# Side-chain replacements in a nanobody against a DUF5714 domain-containing protein

The target is a DUF5714 domain-containing protein, or possibly one domain of it.

Target sequence: MHGPEHHFLVPALLLTSYSLVTGEREALGGRLKRARERAAMVRGGSCGTHGACRAAIGTGIFVSIITGSTPLSWREWMLSNLMTGRSLHEVALAGGPRCCKRNTYIAILAAVSFVKEEWGIPIPVRRKLACEFSDLNRECRLAECPFYPGGDGGHQDA

Starting nanobody, numbered sequentially along the chain: QVQLQESGGGLVQPGGSLRLSCAASGRTYSYNAMGWFRQAPGKGREFVASINRNSKYIDYTDSVKGRFTISRDNAKNTMYLQMNNLKPEDTATYYCARAKGPDTASDEDAYEHWGQGTQVTVSS

Predicted complex (target, then binder):
Amino acid sequence: MHGPEHHFLVPALLLTSYSLVTGEREALGGRLKRARERAAMVRGGSCGTHGACRAAIGTGIFVSIITGSTPLSWREWMLSNLMTGRSLHEVALAGGPRCCKRNTYIAILAAVSFVKEEWGIPIPVRRKLACEFSDLNRECRLAECPFYPGGDGGHQDA
Amino acid sequence: QVQLQESGGGLVQPGGSLRLSCAASGRTYSYNAMGWFRQAPGKGREFVASINRNSKYIDYTDSVKGRFTISRDNAKNTMYLQMNNLKPEDTATYYCARAKGPDTASDEDAYEHWGQGTQVTVSS
């Protein structure tokens, strides 16, 4: 499950949810285009070959885009790298072998926490969205997954 | 449509104090960072102070550190600039602005929406 569309999912969901909470709808299209371009530059399998999960990199892409970070930036550069590092740390602690759907969910929750801590912006995490990740991943352990949604009529295996 | 309205300017003696307010109308008060800039006659607009949504990041230009305090009240959609120990060189039109993103910035180009300005005059 390592296609470009899959790994674009993290920054796409975060940018879309950020746009909804901030009301910045006009910027969303351009931000999504940039996120897709940047996510496509990260080769599949990088989690194993480089120790750099694409889901975690996707959280850094999200922060980089909303802050306008460049290699010459100061705080924006630091925050983009801290975002990737924090989500990568959490993904790694969940252990191997890789589960891209699980790692996507972990990365999204880490980014939501990070953005609230750094800027006080409450990005919503919808239970239906989390359920859709679990439903699409046959390797998902449902009730054993720390992110298994328990409300909304329960989580169902596809 | 973002609309920002400054208030609280006026004439004050050196050493005096003023508090500027920047009110956002409607639902224009955003999660983005906010800043104060000022422009003296014949000068370019210069950065004064900036603050992010949760006040975790606050920046000041060096000439106002220790004298000016930026704050915001998110429930009232209002940002403030408390200006103490005012000096003649603080005389300018003060503008509030909303940044393009969630982080504070000192570069004018990082801001996209501007108020109309309020005059601050410090003279004997």

All structures and effects described here come from computation, and none has been measured in the laboratory.

## 1. Y57E + P102L

Computed binding falls sharply for this mutant. In the starting design, which remains the baseline, Tyr57 of CDR2 lies against the target's Arg75 and Trp119 and hydrogen bonds to its Glu118. Pro102 of CDR3 rests on the target's Ile66 and Trp119. The mutant has no reliable modelled pose. Glutamate may be repelled by Glu118, and leucine may fit poorly in place of the compact proline, but the effects cannot be separated.

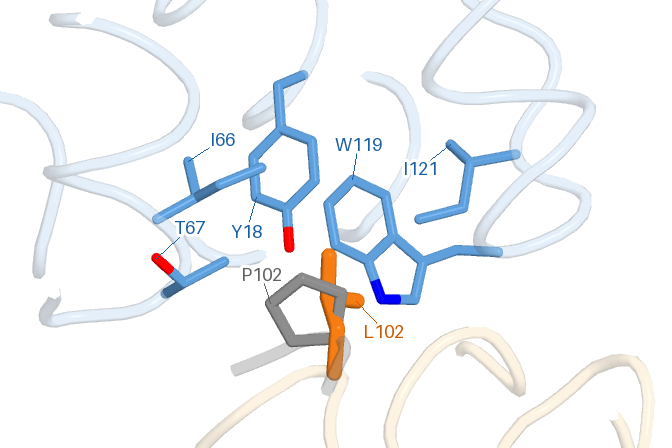
P102L beside the target's Tyr18, Ile66, Thr67, Trp119 and Ile121, with the old side chain gray, the new one orange and target residues blue. Only one of the repeated predictions is pictured each time, with dashes for its possible hydrogen bonds; a bond that most other predictions lack is treated as absent in the text.

## 2. T104I

This replacement is predicted to stabilize the complex. Thr104 of CDR3 hydrogen bonds to the target's Arg75, whereas isoleucine packs against that residue. Arginine has a hydrocarbon stretch below its charged tip, which may suit a nonpolar partner.

Elsewhere in the nanobody, Asp59 loses its salt bridge to Arg75, and Lys56 gains a hydrogen bond to the backbone of the target's Glu117. Asp103 trades packing on Arg75 for packing on the target's Leu79 and no longer sits near the like charge of Glu76. The mutant becomes the baseline.

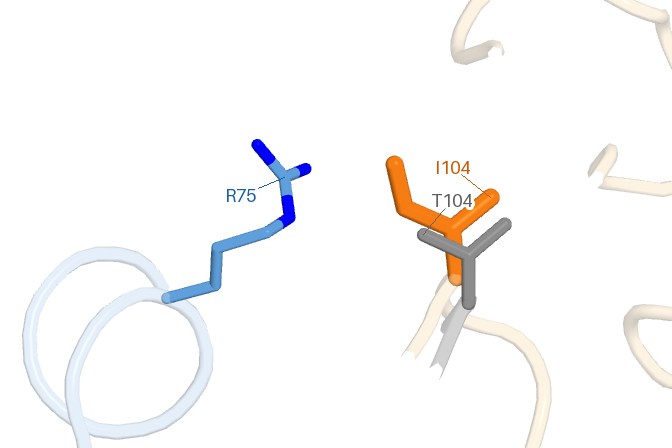
T104I next to the target's Arg75.

## 3. Y57W + P102A

The calculation favors this pair. Like the tyrosine before it, Trp57 contacts the target's Arg75 and hydrogen bonds to Glu118, but its larger ring also reaches Met78 and Leu79, nonpolar helix residues that are natural partners for an indole. Ala102 gives up proline's packing on Ile66 and Trp119 and forms a backbone hydrogen bond to the target's Glu24.

The nanobody's Asn32 loses its own bond to Glu24, Lys56 loses its bond to Glu117, and Asp103 leaves Leu79 and is again near Glu76. Neither replacement can be credited alone, and both enter the baseline.

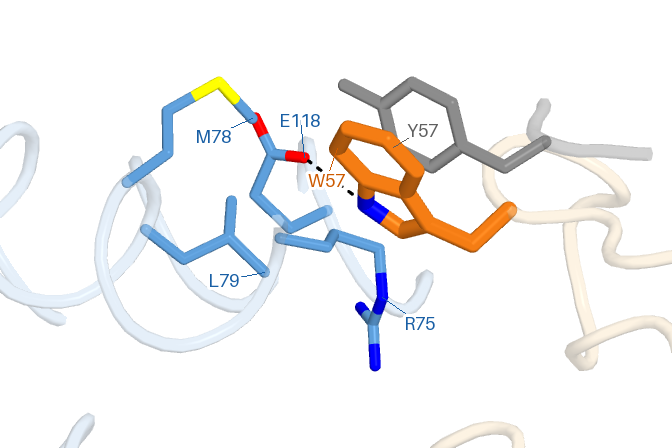
Y57W among the target's Arg75, Met78, Leu79 and Glu118.

## 4. Y31S + A102R

Together, these replacements are predicted to be very harmful. Tyr31 of CDR1 covers the target's Val21, Thr22, Ile121 and Pro122, a surface too broad for serine to span. Arginine at 102 puts a long, charged side chain where alanine bonds to Glu24 through its backbone. Either change might be responsible, and the mutant cannot be placed on the target with confidence. The baseline is unchanged.

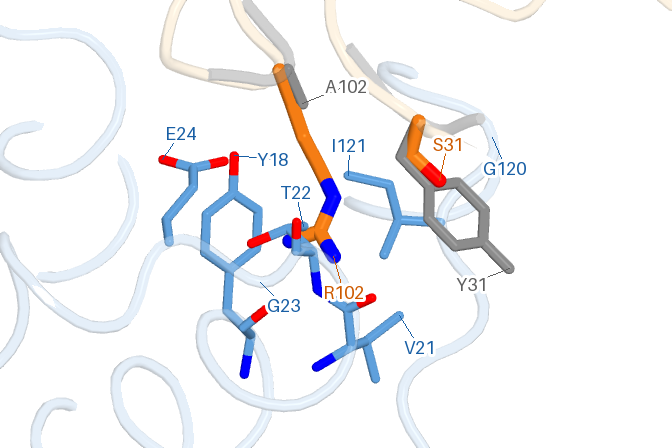
Y31S + A102R laid onto the earlier design's pose, near the target's Tyr18, Val21, Thr22, Glu24 and Ile121.

## 5. Y29S + W57Y

The calculation strongly disfavors this mutant and finds no dependable pose for it. Tyr29 of CDR1 makes no consistent contact with the target, though it may help shape its loop. Returning to tyrosine at 57 probably sacrifices the reach to the target's Met78 and Leu79. Because the starting design accommodates Tyr57, however, the contacts do not explain so large a drop. Neither replacement is kept.

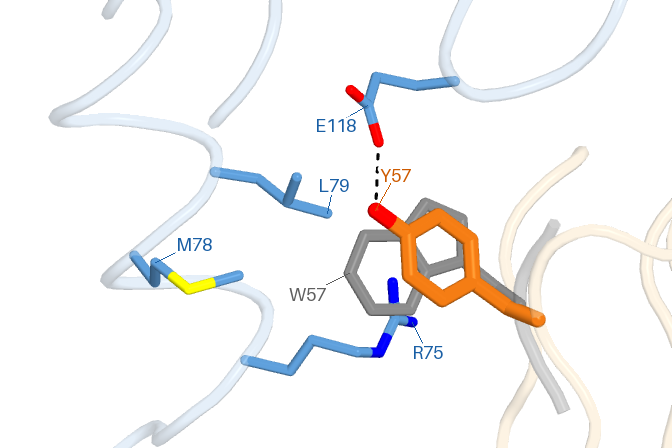
W57Y with the target's Arg75, Met78, Leu79 and Glu118.

## 6. K56R

Computed binding goes down with this conservative replacement. Lys56 of CDR2 lies along the target's Glu118 and forms a salt bridge with it. Arginine does the same, and the nanobody's Ala102 even gains contact with the target's Ile121. The contacts therefore do not account for the decline, although the broader guanidinium group may fit less comfortably than lysine's small amino group. Lysine stays in the baseline.

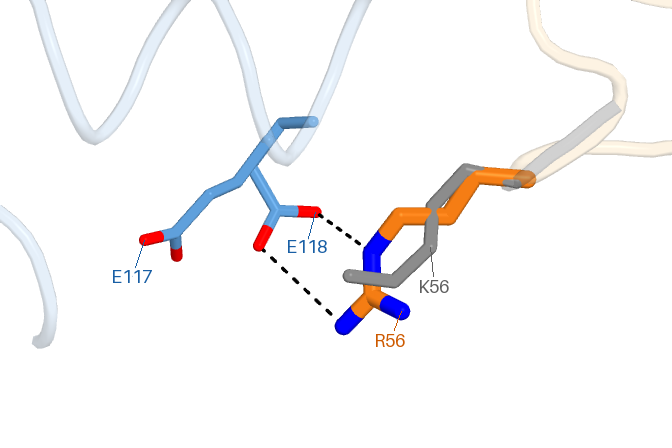
K56R beside the target's Glu117 and Glu118.

## 7. A102L + I104D

These CDR3 replacements are predicted to destabilize the complex severely, leaving its pose uncertain. Leucine adds bulk at Ala102, whose backbone bonds to the target's Glu24. Aspartate removes the nonpolar surface that Ile104 presents to Arg75. It could in principle pair with that arginine, but it also places a negative charge directly beside the nanobody's Asp103. The cause remains unresolved, and the baseline stands.

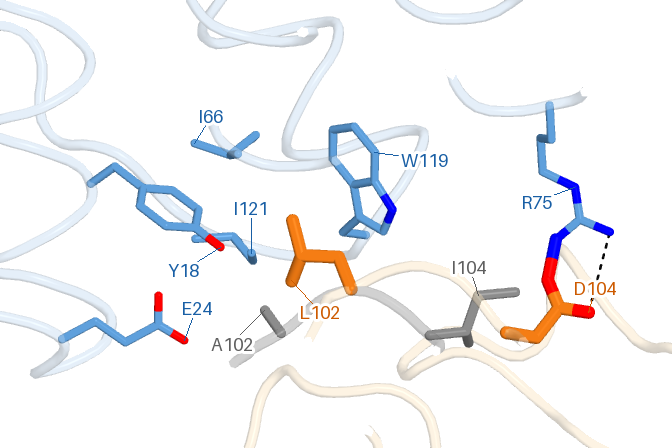
A102L + I104D with the target's Tyr18, Glu24, Ile66, Arg75, Trp119 and Ile121.

## 8. K56P

Proline at position 56 brings a steep fall in computed binding. It cannot reproduce the salt bridge from Lys56 to the target's Glu118, and its ring restricts the backbone of CDR2, which may disturb neighboring Trp57. No trustworthy pose is available to distinguish lost charge from altered loop shape. The baseline keeps Lys56.

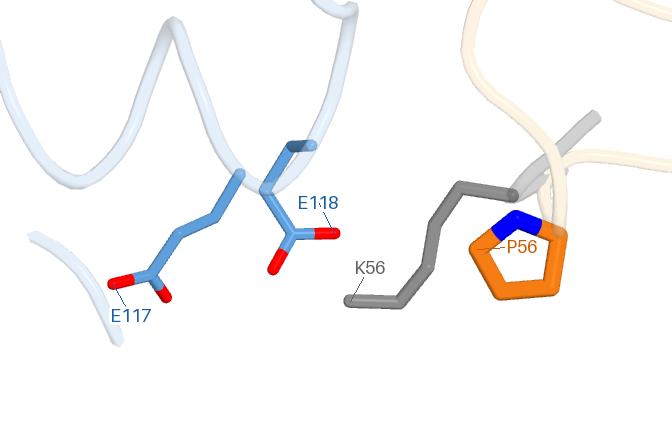
K56P laid onto the earlier design's pose, beside the target's Glu117 and Glu118.

## 9. A102R

On its own, this replacement is strongly disfavored by the calculation, and no convincing pose emerges. The target's Glu24, which bonds to the backbone of Ala102, might seem an inviting partner for arginine, but the position probably lacks room for a long side chain. That reading also fits both leucine mutants. Since A102R is enough to produce a large drop, mutant 4 says little about Ser31. Alanine is retained.

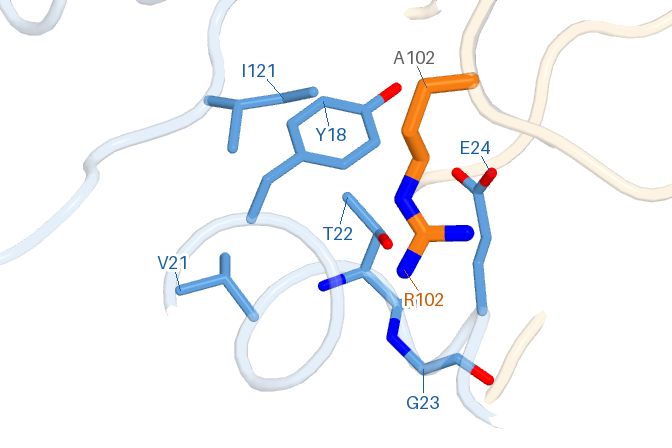
A102R laid onto the earlier design's pose, near the target's Tyr18, Val21, Thr22, Glu24 and Ile121.

## 10. N54E

The predicted effect of this CDR2 replacement is very harmful. Asn54 hydrogen bonds to the backbone of the target's Glu117 and nestles against Trp119 and Gly120, where a helix ends. An amide can donate a hydrogen bond to an exposed backbone carbonyl, whereas a carboxylate cannot. Glutamate also brings negative charge toward Glu117 and Glu118. Both effects plausibly contribute to the lack of a well-defined pose, and Asn54 stays.

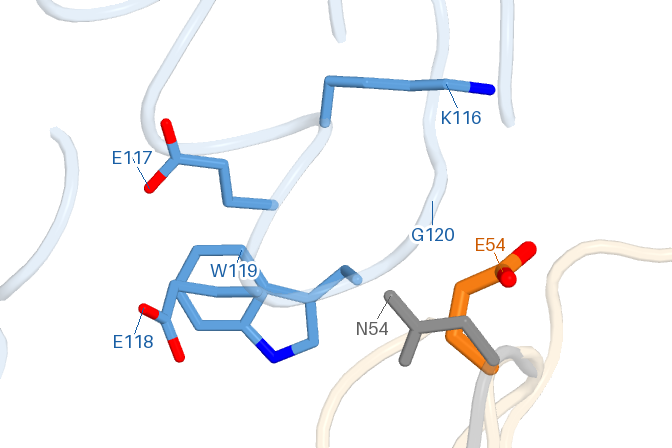
N54E near the target's Lys116, Glu117, Glu118, Trp119 and Gly120.

## 11. W57N + D103Y

Computed binding drops heavily when these replacements are combined. Asparagine is too small to match the coverage that Trp57 gives the target's Arg75, Met78, Leu79 and Glu118. Asp103 of CDR3 forms a salt bridge with Arg75 and both hydrogen bonds to and packs against the target's Trp119. Tyrosine removes its charge and adds a bulky ring. With no reliable pose, the loss cannot be assigned to either site, and the baseline is unchanged.

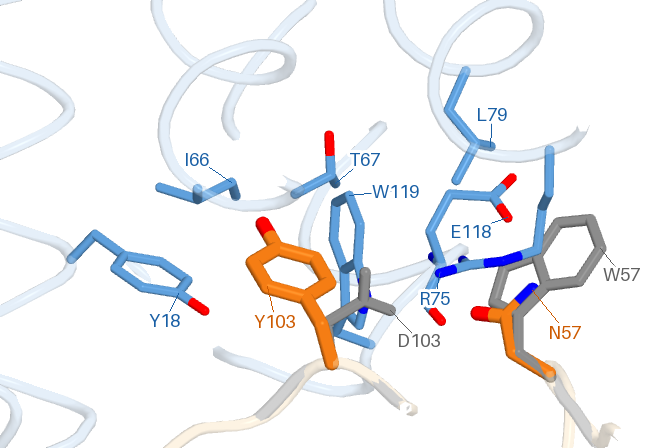
W57N + D103Y laid onto the earlier design's pose, with the target's Ile66, Arg75, Leu79, Glu118 and Trp119.

## 12. W57F

Phenylalanine at 57 is predicted to destabilize the complex greatly, and its pose is poorly defined. It remains aromatic but is smaller than tryptophan and has no side-chain donor for the target's Glu118. Both Tyr57 and Trp57 hydrogen bond to that residue in the designs that dock, which suggests that the position needs a polar group as well as a ring. Trp57 remains.

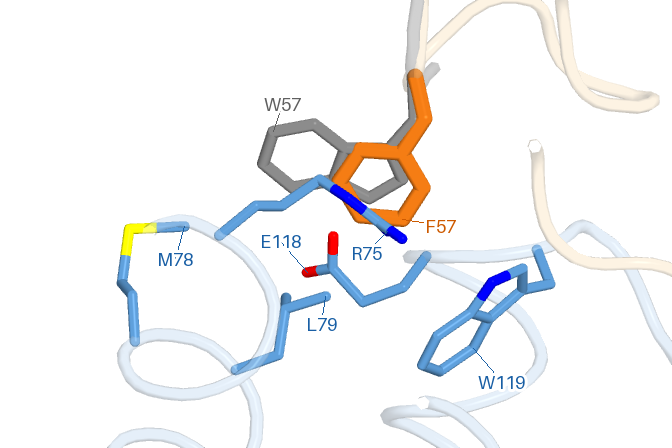
W57F among the target's Arg75, Met78, Leu79, Glu118 and Trp119.

## 13. I104R

The calculation weighs heavily against this replacement. Ile104 lies against the target's Arg75, so arginine here would bring positive charges together and replace a compact side chain with a long, flexible one. Repulsion and poor fit are both plausible, although no credible pose is obtained to check them. The baseline keeps isoleucine.

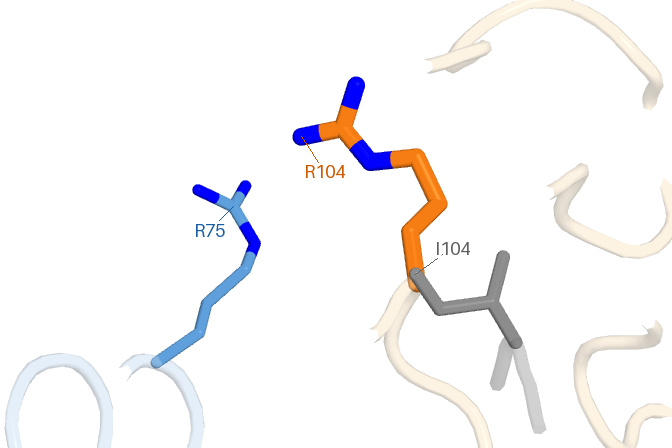
I104R next to the target's Arg75.

## 14. I104Y

Computed binding is far lower with tyrosine at 104. Aromatic rings often stack on arginine, yet exchanging the contact between Ile104 and the target's Arg75 for such a ring yields no settled pose. Charge alone thus cannot explain this position. Threonine and isoleucine, the residues it accommodates, are both compact and branched at the beta carbon, so shape may matter most. Ile104 is kept.

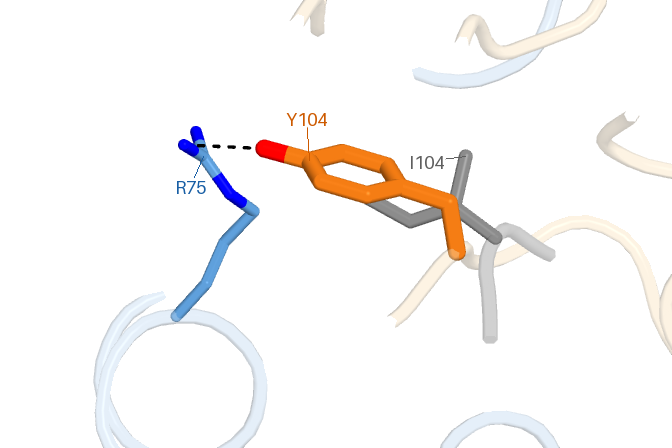
I104Y next to the target's Arg75.

## 15. Y31N

This CDR1 replacement is predicted to be helpful. Tyr31 packs against the target's Val21, Thr22, Ile121 and Pro122. Asparagine keeps only the packing on Ile121, but hydrogen bonds to the backbone of Val21.

Other nanobody residues also gain contacts: Asn32 settles against the target's Thr22 and bonds to its backbone, while Arg53 bonds to the backbone of Gly120. The smaller side chain may let the loops approach closely enough to reach these main-chain groups. The mutant becomes the baseline.

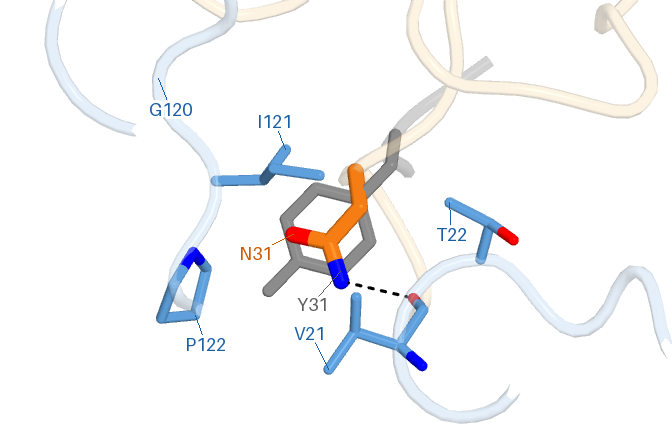
Y31N with the target's Val21, Thr22, Gly120, Ile121 and Pro122.

## 16. G101A

Adding a methyl group at this CDR3 position lowers computed binding. Gly101 only grazes the target's Tyr18, Thr22 and Glu24, and alanine grazes Glu24 alone. The larger changes are nearby. The nanobody's Ala102 regains a backbone hydrogen bond to Glu24 that the current baseline lacks, but Asn32 loses its bond and packing with Thr22, and Lys100 loses contact with Glu24. Glycine's small size or flexibility may allow the better arrangement, and it is retained.

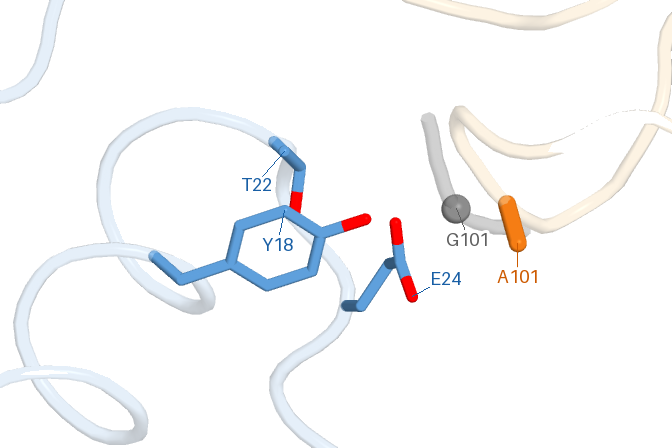
G101A near the target's Tyr18, Thr22 and Glu24.

## 17. D103P

This mutant is strongly disfavored by the calculation. Proline can supply neither the salt bridge from Asp103 to the target's Arg75 nor a side-chain hydrogen bond to Trp119, and it may bend CDR3 out of shape. Removing the like charge near the target's Glu76 evidently does not compensate. The mutant has no dependable pose, and Asp103 stays.

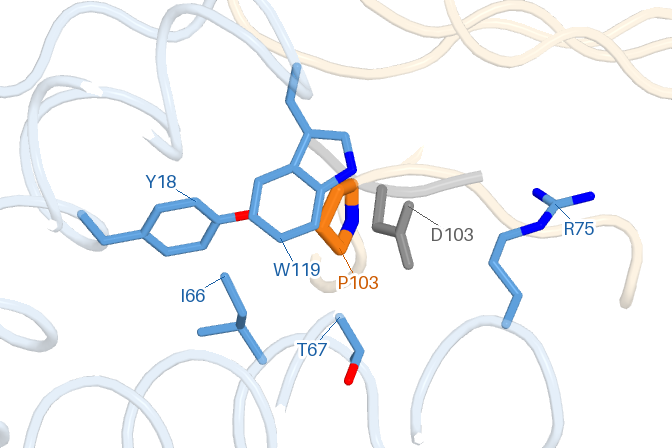
D103P with the target's Tyr18, Ile66, Thr67, Arg75 and Trp119.

## What the predictions favor for this target

The best design is mutant 15, which carries Y31N + Y57W + P102A + T104I. Its predicted binding is far better than that of the starting nanobody, although confidence in the modelled interface is only moderate.

Final sequence: QVQLQESGGGLVQPGGSLRLSCAASGRTYSNNAMGWFRQAPGKGREFVASINRNSKWIDYTDSVKGRFTISRDNAKNTMYLQMNNLKPEDTATYYCARAKGADIASDEDAYEHWGQGTQVTVSS

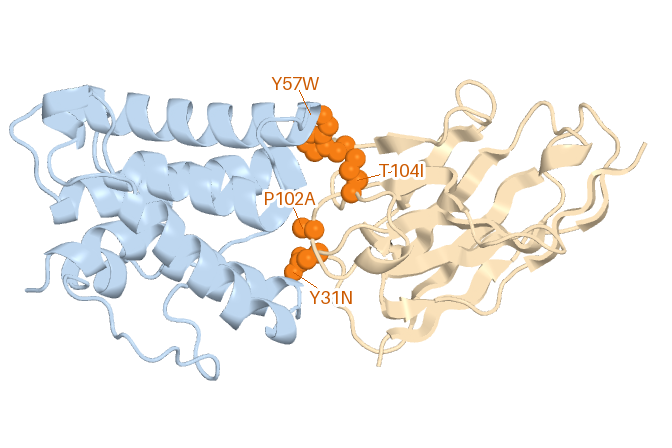
The final complex, with the target pale blue, the nanobody pale orange and side chains that differ from the start shown as orange spheres.

Around the target's Glu117 to Gly120, the predictions favor hydrogen-bond donors and a positive charge. The nanobody's Asn52, Arg53 and Asn54 bond to the backbone there, and Lys56 pairs with Glu118. Position 57 appears to need an aromatic donor, with tryptophan bonding to Glu118 while covering Arg75, Met78 and Leu79.

In CDR3, the favored pattern is glycine at 101, a small residue at 102, aspartate at 103 and a compact, branched residue at 104. In the final model, Ala102 fits against the target's Tyr18, Trp119 and Ile121 and bonds to Tyr18 through its backbone. Asp103 links Arg75 and Trp119, and Ile104 rests on Arg75. In CDR1, short amides at 31 and 32 suit the backbone of the target's Val21 and Thr22.

The predictions argue against glutamate at 54, proline at 56 or 103, phenylalanine at 57, and long or bulky side chains at 102 and 104. Even arginine for Lys56 or alanine for Gly101 carries a computed cost, so the fit of a side chain appears to matter as much as its chemical class.